Nanobody swaps against a Blautia HNH domain-containing protein

The nanobody covers a largely helical surface of its target, an HNH domain-containing protein from Blautia. Leucine, methionine and isoleucine side chains form a nonpolar patch there, bordered by charged and polar residues and by loops.

Target sequence: MKKRVKKQKSILQDQSCKQCYLCMLMEGDYREKLVEDHHIYFGKPNRQKSEINGFKVNLCPRHHRDGKEAVHNNRENDLILKKLCQQEYEKTHTREDFVRIIGKSYIGGGFKKP

Starting nanobody: EVQLLESGGGEVQPGGSLRLSCAASGFTFDDVVMSWYRQAPGKQREWVSIIVPDGFASYAESVKGRFTISRDNAKNTLYLQMSSLRAEDTAVYYCARIDVRRSPSGPYIIRYYWGQGTLVTVKP

The predicted pose of the binder on its target:
């Protein structure tokens, strides 16, 4: 028996447009460039859950894996994406639905950090 | 209808501090992403910092450790606390609202609304 998981399009971005989500969000740079598919909640089992639920964006290498601004090397940029993705999901779903899928909430605890 | 009004700019000596404010109106402030940008004469507009609705922030490398972005959702106000200012920080600073829209609905999924700017001059 073959398990076929229905894939969702990104809830954050039209990924057929080859723009880096963080270049757009943080730098206002809408130019097309080489991009890689980034699963926002990565690692097991969350990479699969990200694919299934459309929790993914295009990132250029600088923002994906290479250097100080890359989400894999920069916890701040990683958390920005996780929080924005959860906020978008919760426009049509509950916090409890999100936690059931991903295992935790990235939103909460108020506004901090001077 | 969307209005962003920056204030707090001025002249400071190197090593000094300033606090910028951005008063927001015409929209629900609590659930939007806010950001600071700056533009020095003859240069492109440069991202400085971003803050998400729950107060979590990220910074450009050139300002990390020296600048602190914050928001007061009750007052609809965004702040930028700048310290250890340097000559290269001289610029017009802009407050920005960033709309993060649902995909896959078309070509402009992130949209910026800009304030008028406030000038910060760090004396030589």
């Amino acid at each position: 028996m073959k398990k076929r998981v229905k894939k969702q399009k990104s809830i954050l971005q039209d990924q057929s447009c080859k723009q880096c989500y963080l270049c757009m969000l943080m730098e206002g740079d809408y130019r097309e460039k080489l991009v890689e598919d980034h699963h926002i909640y990565f690692g097991k089992p969350n990479r699969q859950k990200s694919e299934i639920n459309g929790f993914k964006v295009n990132l250029c290498p600088r923002h994906h894996r290479d250097g100080k601004e890359a989400v894999h090397n920069n916890r701040e940029n990683d958390l920005i994406l996780k929080k924005l993705c959860q906020q978008e999901y919760e426009k049509t779903h509950t916090r409890e639905d999100f936690v059931r899928i991903i295992g935790k909430s990235y939103i909460g605890g108020g506004f901090k950090k001077p | 209808e969307v209005q962003l009004l920056e204030s707090g700019g001025g002249e400071v000596q190197p090593g000094g501090s300033l606090r910028l404010s951005c008063a927001a109106s015409g929209f629900t402030f609590d659930d939007v992403v806010m950001s600071w940008y700056r533009q020095a004469p003859g240069k492109q507009r440069e991202w400085v910092s971003i803050i998400v609705p729950d107060g979590f922030a990220s910074y450009a490398e050139s300002v990390k450790g020296r600048f602190t972005i914050s928001r007061d959702n009750a007052k609809n106000t965004l702040y930028l606390q700048m310290s250890s200012l340097r000559a290269e920080d001289t610029a017009v600073y802009y407050c920005a609202r960033i709309d993060v829209r649902r995909s896959p609905s078309g070509p402009y999924i992130i949209r910026y609304y800009w304030g008028q700017g406030t000038l910060v001059t760090v004396k030589p």

All structures and binding changes here come from a computational model that assesses predicted interfaces; none is measured. Numbering runs sequentially along each chain rather than by an antibody scheme. Every swap is in the binder, and each mutant is built from and compared with the incumbent, the best design so far.

1. Ser58 in CDR2 hydrogen-bonds to target Glu76 and Asn77. What does Ser58→Pro do? Prediction: A loss, so the starting design stays. Proline rests against target Glu76 and Ile80 but has no hydroxyl, and this packing probably cannot repay the missing hydrogen bonds.

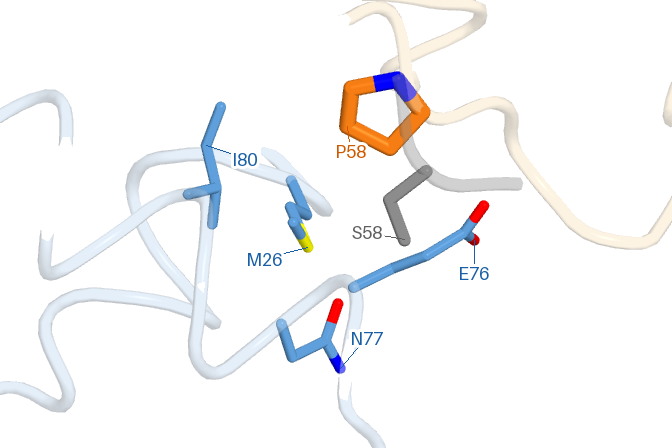
Ser58→Pro beside target Glu76, Asn77 and Ile80, with the old side chain gray, the new one orange and target residues blue. Dashes in these pictures mark polar contacts in a single prediction; the discussion ignores those that don't recur across predictions.

2. Asp31 bonds through its backbone to target Gln87, which binder Pro53 grazes. Binder Ile110 lies against target Met24 and Leu25 and makes a backbone bond to Tyr30. How does Asp31→Asn + Pro53→Ser + Ile110→Leu fare? Prediction: Tolerated, with about no change, and not kept. Asn31 retains its bond and Ser53 adds one to target Gln87, while Leu110 loses steady contact. These effects may cancel.

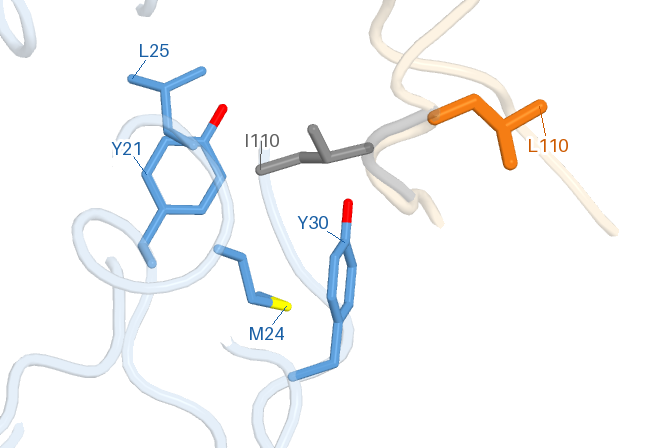
Ile110→Leu with target Tyr21, Met24, Leu25 and Tyr30.

3. Phe56 in CDR2 covers target Glu76, Leu79, Ile80 and Lys83. Val100 in CDR3 brushes target Tyr21, Leu25 and Lys91, and binder Asp31 has its backbone bond. What follows from Asp31→Asn + Phe56→Leu + Val100→Leu? Prediction: A gain, making this mutant the incumbent. Asn31 and Leu56 keep their predecessors' partners, and Leu100 remains marginal. Binder Trp47 gains a bond to the target Met26 backbone, while binder Ser58 and Lys64 lose polar links to target Glu76. Leucine may fit the helix more comfortably, but no swap is isolated.

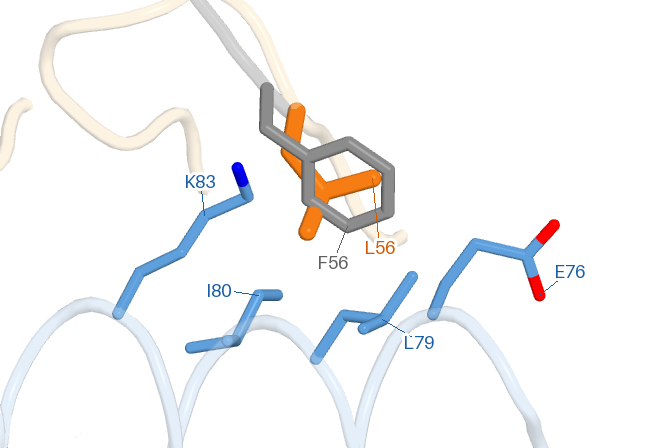
Phe56→Leu with target Glu76, Leu79, Ile80 and Lys83.

4. Pro107 in CDR3 leans on target Asp14. Does Pro107→Arg matter? Prediction: Essentially neutral, and the incumbent stands. Arginine touches target Cys17 instead and forms no salt bridge, apparently trading one modest contact for another.

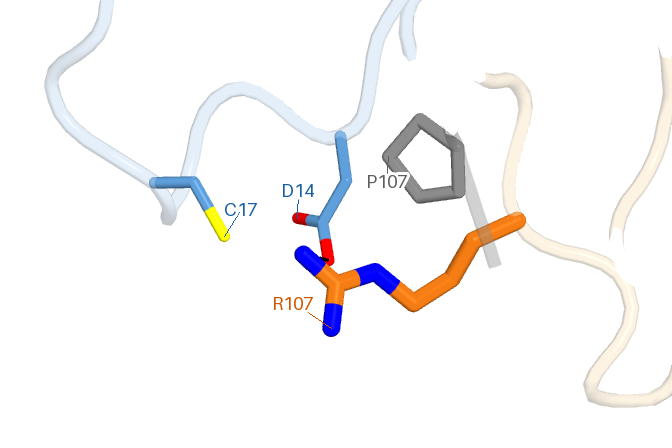
Pro107→Arg with target Asp14 and Cys17.

5. Leu56 sits against target Glu76, Leu79, Ile80 and Lys83. What comes of Leu56→Glu? Prediction: The swap is predicted to be damaging and is dropped. Glutamate forms a salt bridge with target Lys83 but leaves Glu76, and binder Trp47 loses its hydrogen bond. Placing a charge against nonpolar side chains probably costs more than the bridge returns.

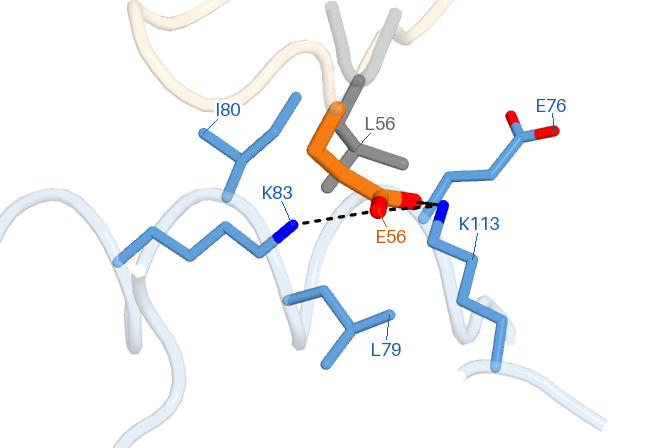
Leu56→Glu with target Glu76, Leu79, Ile80 and Lys83.

6. Val33 in CDR1 just reaches target Leu84, while binder Pro53, Pro104 and Ile109 lack steady partners. What about Val33→Phe + Pro53→Glu + Pro104→Asp + Ile109→Met? Prediction: A loss, so none is kept. Phe33 settles on target Leu84 and Glu53 skims target Gln87, but the binder's Trp47 bond disappears. Replacing two prolines may loosen the loops, though the contacts identify no single cause.

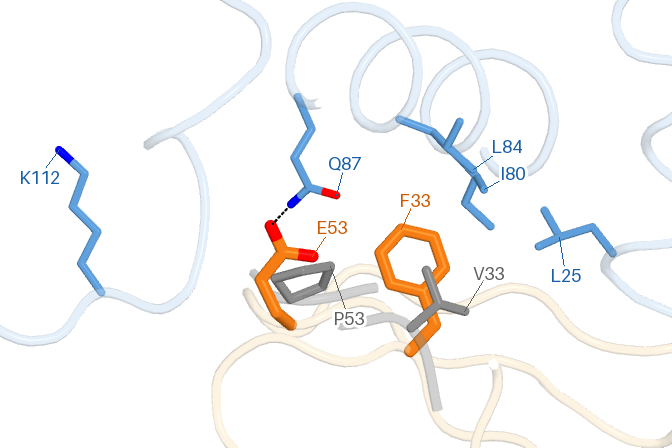
Val33→Phe + Pro53→Glu with target Leu25, Ile80, Leu84 and Gln87.

7. Asp54 in CDR2 forms a salt bridge with target Lys83. Binder Leu100 grazes target Tyr21 and Leu25, and binder Pro53 and Ile109 have no lasting contacts. How does Pro53→Ser + Asp54→Trp + Leu100→Tyr + Ile109→Met compare? Prediction: A large loss, and the incumbent remains. The mutant cannot be placed reliably, so its contacts are unknown. Exchanging the bridging aspartate for a bulky ring is a plausible contributor.

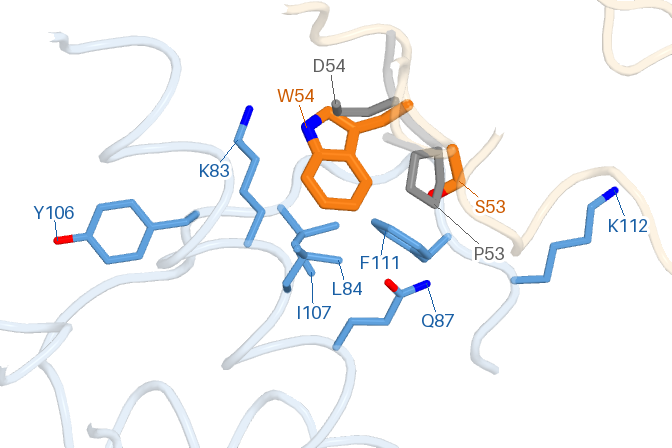
Asp54→Trp + Pro53→Ser with target Lys83, Gln87, Tyr106 and Phe111.

8. Leu56 spans target Glu76, Leu79, Ile80 and Lys83, and binder Ser58 bonds to target Asn77. Binder Pro104 and Ser105 touch nothing steadily. What is the effect of Leu56→Val + Ser58→Val + Pro104→Lys + Ser105→Asn? Prediction: Strongly damaging, and discarded. Val56 reaches only target Lys83, while Val58 exchanges its hydrogen bond for packing with target Met26, Glu76 and Ile80. Shorter reach and a missing hydroxyl may both hurt.

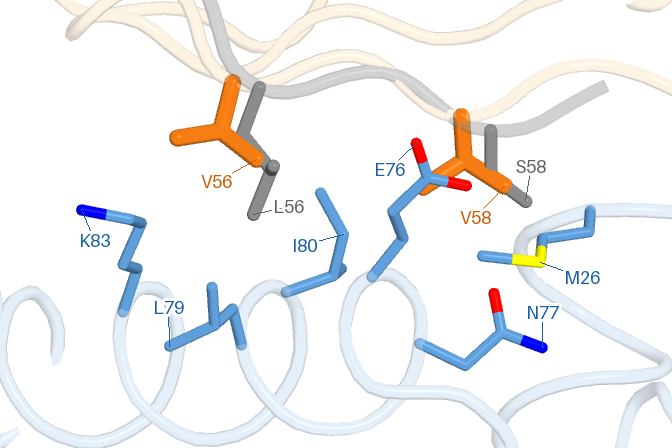
Leu56→Val + Ser58→Val with target Met26, Glu76, Asn77, Ile80 and Lys83.

9. Val52 in CDR2 rests on target Ile80. What happens with Val52→Ala? Prediction: A large loss, so valine stays. Alanine makes no steady contact, the binder's Trp47 bond goes, and its Leu56 leaves target Glu76. Valine's branches probably fill a nonpolar space and help seat the neighboring residues.

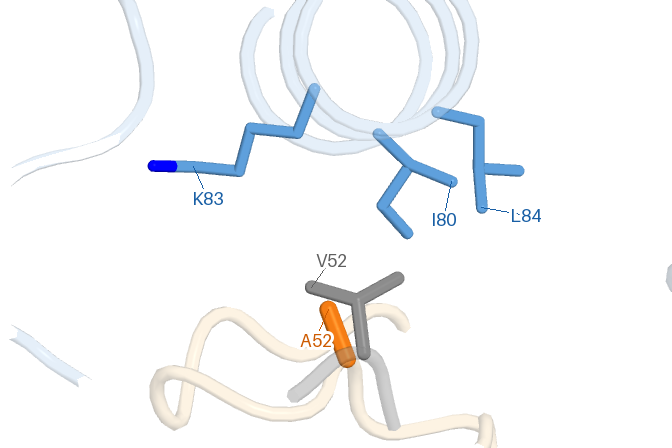
Val52→Ala with target Ile80, Lys83 and Leu84.

10. Pro53 has no steady partner, Asp54 bridges to target Lys83, and binder Ala57 skims target Glu76 and Ile80. Where does Pro53→Tyr + Asp54→Glu + Ala57→Tyr lead? Prediction: To a large loss, leaving the incumbent in place. Tyr53 bonds to target Gln87 and touches Phe111, but binder Asn31 loses its bond and Glu54 makes no bridge. Keeping the charge seems insufficient when the loop's geometry changes.

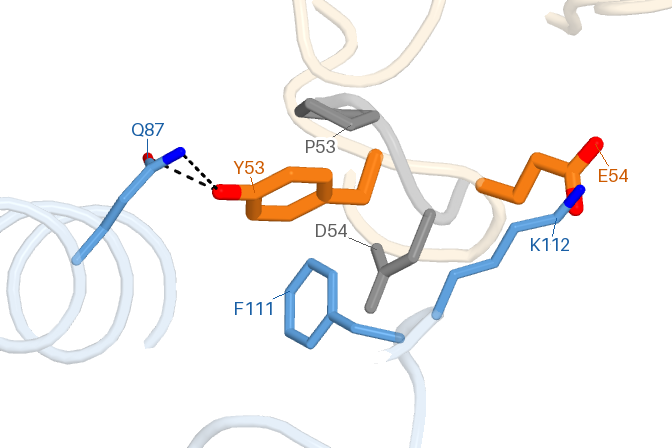
Asp54→Glu + Pro53→Tyr with target Gln87, Phe111 and Lys112, the old binder overlaid on the new pose.

11. Asp54 both lies against target Lys83 and pairs with its charge. What does Asp54→Gly do alone? Prediction: It is predicted to be severely damaging and is rejected. Glycine holds no steady contact, and nothing else is lost. This points to the lysine pairing as an anchor, although added flexibility may also count.

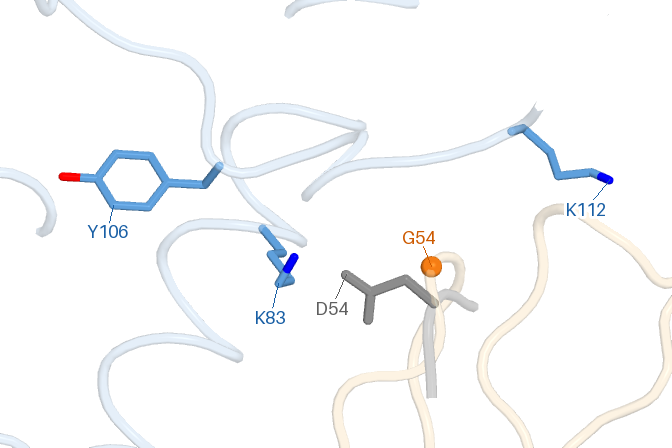
Asp54→Gly with target Lys83, Tyr106 and Lys112.

12. Tyr108 in CDR3 has no stable contact with the target. How does Tyr108→Pro fare? Prediction: Advantageous, and it becomes the incumbent. Pro108 nestles against target Leu12 and Glu88, and binder Pro107 now reaches target Leu12 and Gln13. Proline's restricted backbone may hold CDR3 in a shape that suits this target loop.

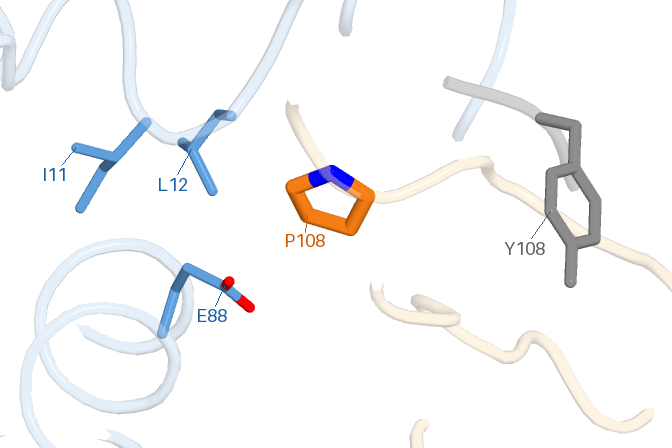
Tyr108→Pro with target Ile11, Leu12 and Glu88, the old binder overlaid on the new pose.

13. In the binder's CDR2, Ile50 touches target Leu25 and Met26; Val52 meets target Ile80 and Phe111; Pro53 also meets target Phe111; and Ser58 bonds to target Asn77. What results from Ile50→Trp + Val52→Ile + Pro53→Ile + Ser58→Tyr? Prediction: A large loss, and nothing carries forward. No dependable arrangement of the complex emerges. The larger side chains may overcrowd a close-fitting surface.

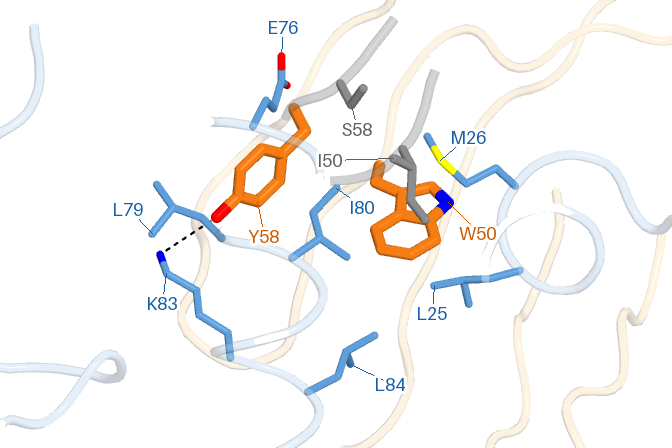
Ser58→Tyr + Ile50→Trp with target Leu25, Met26, Glu76 and Ile80.

14. Phe29 in CDR1 makes no persistent target contact. Does Phe29→Ile change anything? Prediction: A loss, so phenylalanine is retained. Isoleucine likewise has no partner, and binder Tyr112 gains contact with target Tyr30. The contacts do not explain the result; the ring may support CDR1 from within.

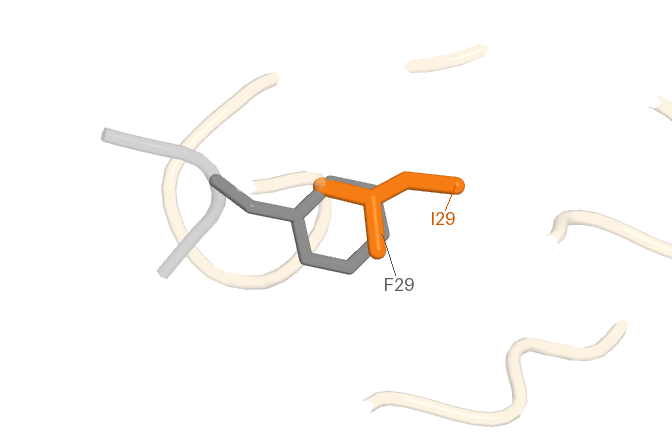
Phe29→Ile, with no target residue near enough to draw.

15. Val33 brushes target Leu84; Pro53 touches target Phe111; Pro107 lies along target Leu12, Gln13 and Asp14; and binder Arg111 has no steady partner. What about Val33→Ile + Pro53→Ile + Pro107→Arg + Arg111→Glu? Prediction: A gain, giving a new incumbent. Ile33 presses on target Leu84, and Ile53 on target Lys83 and Ile107. Binder Arg107 touches target Asp14, while binder Glu111 stays unengaged. Binder Asp54 and Arg102 gain bonds to the backbones of target Gly108 and Ile11, respectively. Fuller nonpolar packing may be responsible, since Pro107→Arg alone was neutral earlier, but the credit cannot be divided.

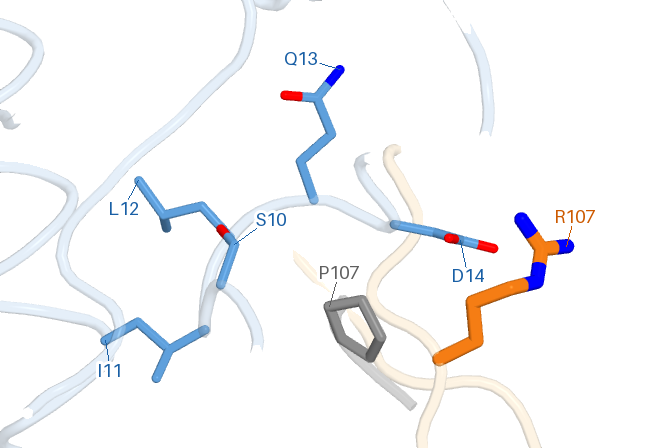
Pro107→Arg with target Ile11, Leu12, Gln13 and Asp14.

16. Asp54 holds target Lys83 and Gly108; Leu56 covers target Leu79, Ile80 and Lys83; the Leu100 backbone bonds to target Lys91; and binder Tyr112 bonds to the target Met24 and Leu25 backbones while touching Tyr30. How does Asp54→Leu + Leu56→Tyr + Leu100→Glu + Tyr112→Gln compare? Prediction: Heavily damaging, and not adopted. Leu54 trades its polar links for contact with target Ile107 and Phe111, while Tyr56 still covers the helix. Glu100 bonds to target Tyr21 but sits near Glu88, and Gln112 keeps only the bond to target Met24. Lost polar links and charge repulsion probably add up.

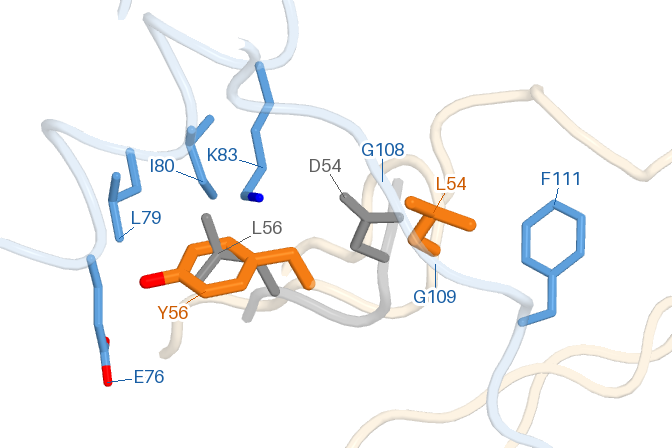
Leu56→Tyr + Asp54→Leu with target Leu79, Ile80, Lys83, Gly108 and Phe111.

The best design overall is mutant 15, which also carries the swaps of mutants 3 and 12. It shows a large predicted gain over the start, with a confidently modelled interface.

Final nanobody: EVQLLESGGGEVQPGGSLRLSCAASGFTFDNVIMSWYRQAPGKQREWVSIIVIDGLASYAESVKGRFTISRDNAKNTLYLQMSSLRAEDTAVYYCARIDLRRSPSGRPIIEYYWGQGTLVTVKP

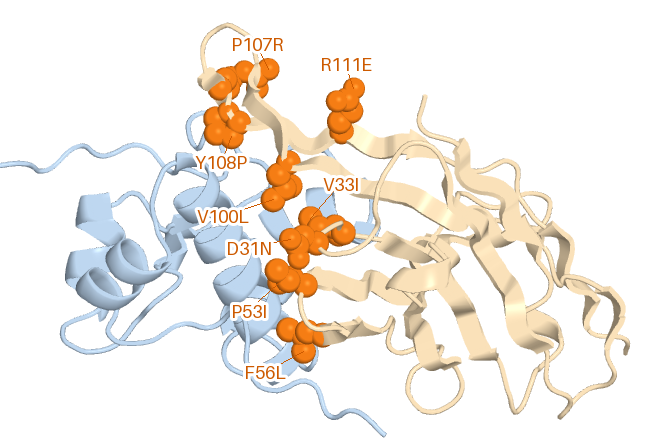
The final complex, with the target pale blue, the binder pale orange and side chains that differ from the start as orange spheres.

The predictions favor a CDR2 fitted closely to the target helix: aspartate at binder position 54 for target Lys83, valine at 52 for target Ile80 and Leu84, leucine at 56 for target Leu79 and Ile80, and a small hydroxyl at 58 for target Asn77. Binder Tyr37, Trp47, Ile50, Ile110 and Tyr112 surround target Met24 to Met26 with nonpolar surface and hydrogen bonds to the target backbone. Proline is favored at binder position 108, and isoleucines at 33 and 53 belong to a favorable combination.

The predictions disfavor shrinking binder Val52, removing Asp54, and placing glutamate at 56, proline at 58 or isoleucine at 29. Combinations that load CDR2 with bulky aromatic rings also fare poorly, and a new contact does not necessarily make up for an established one that is lost.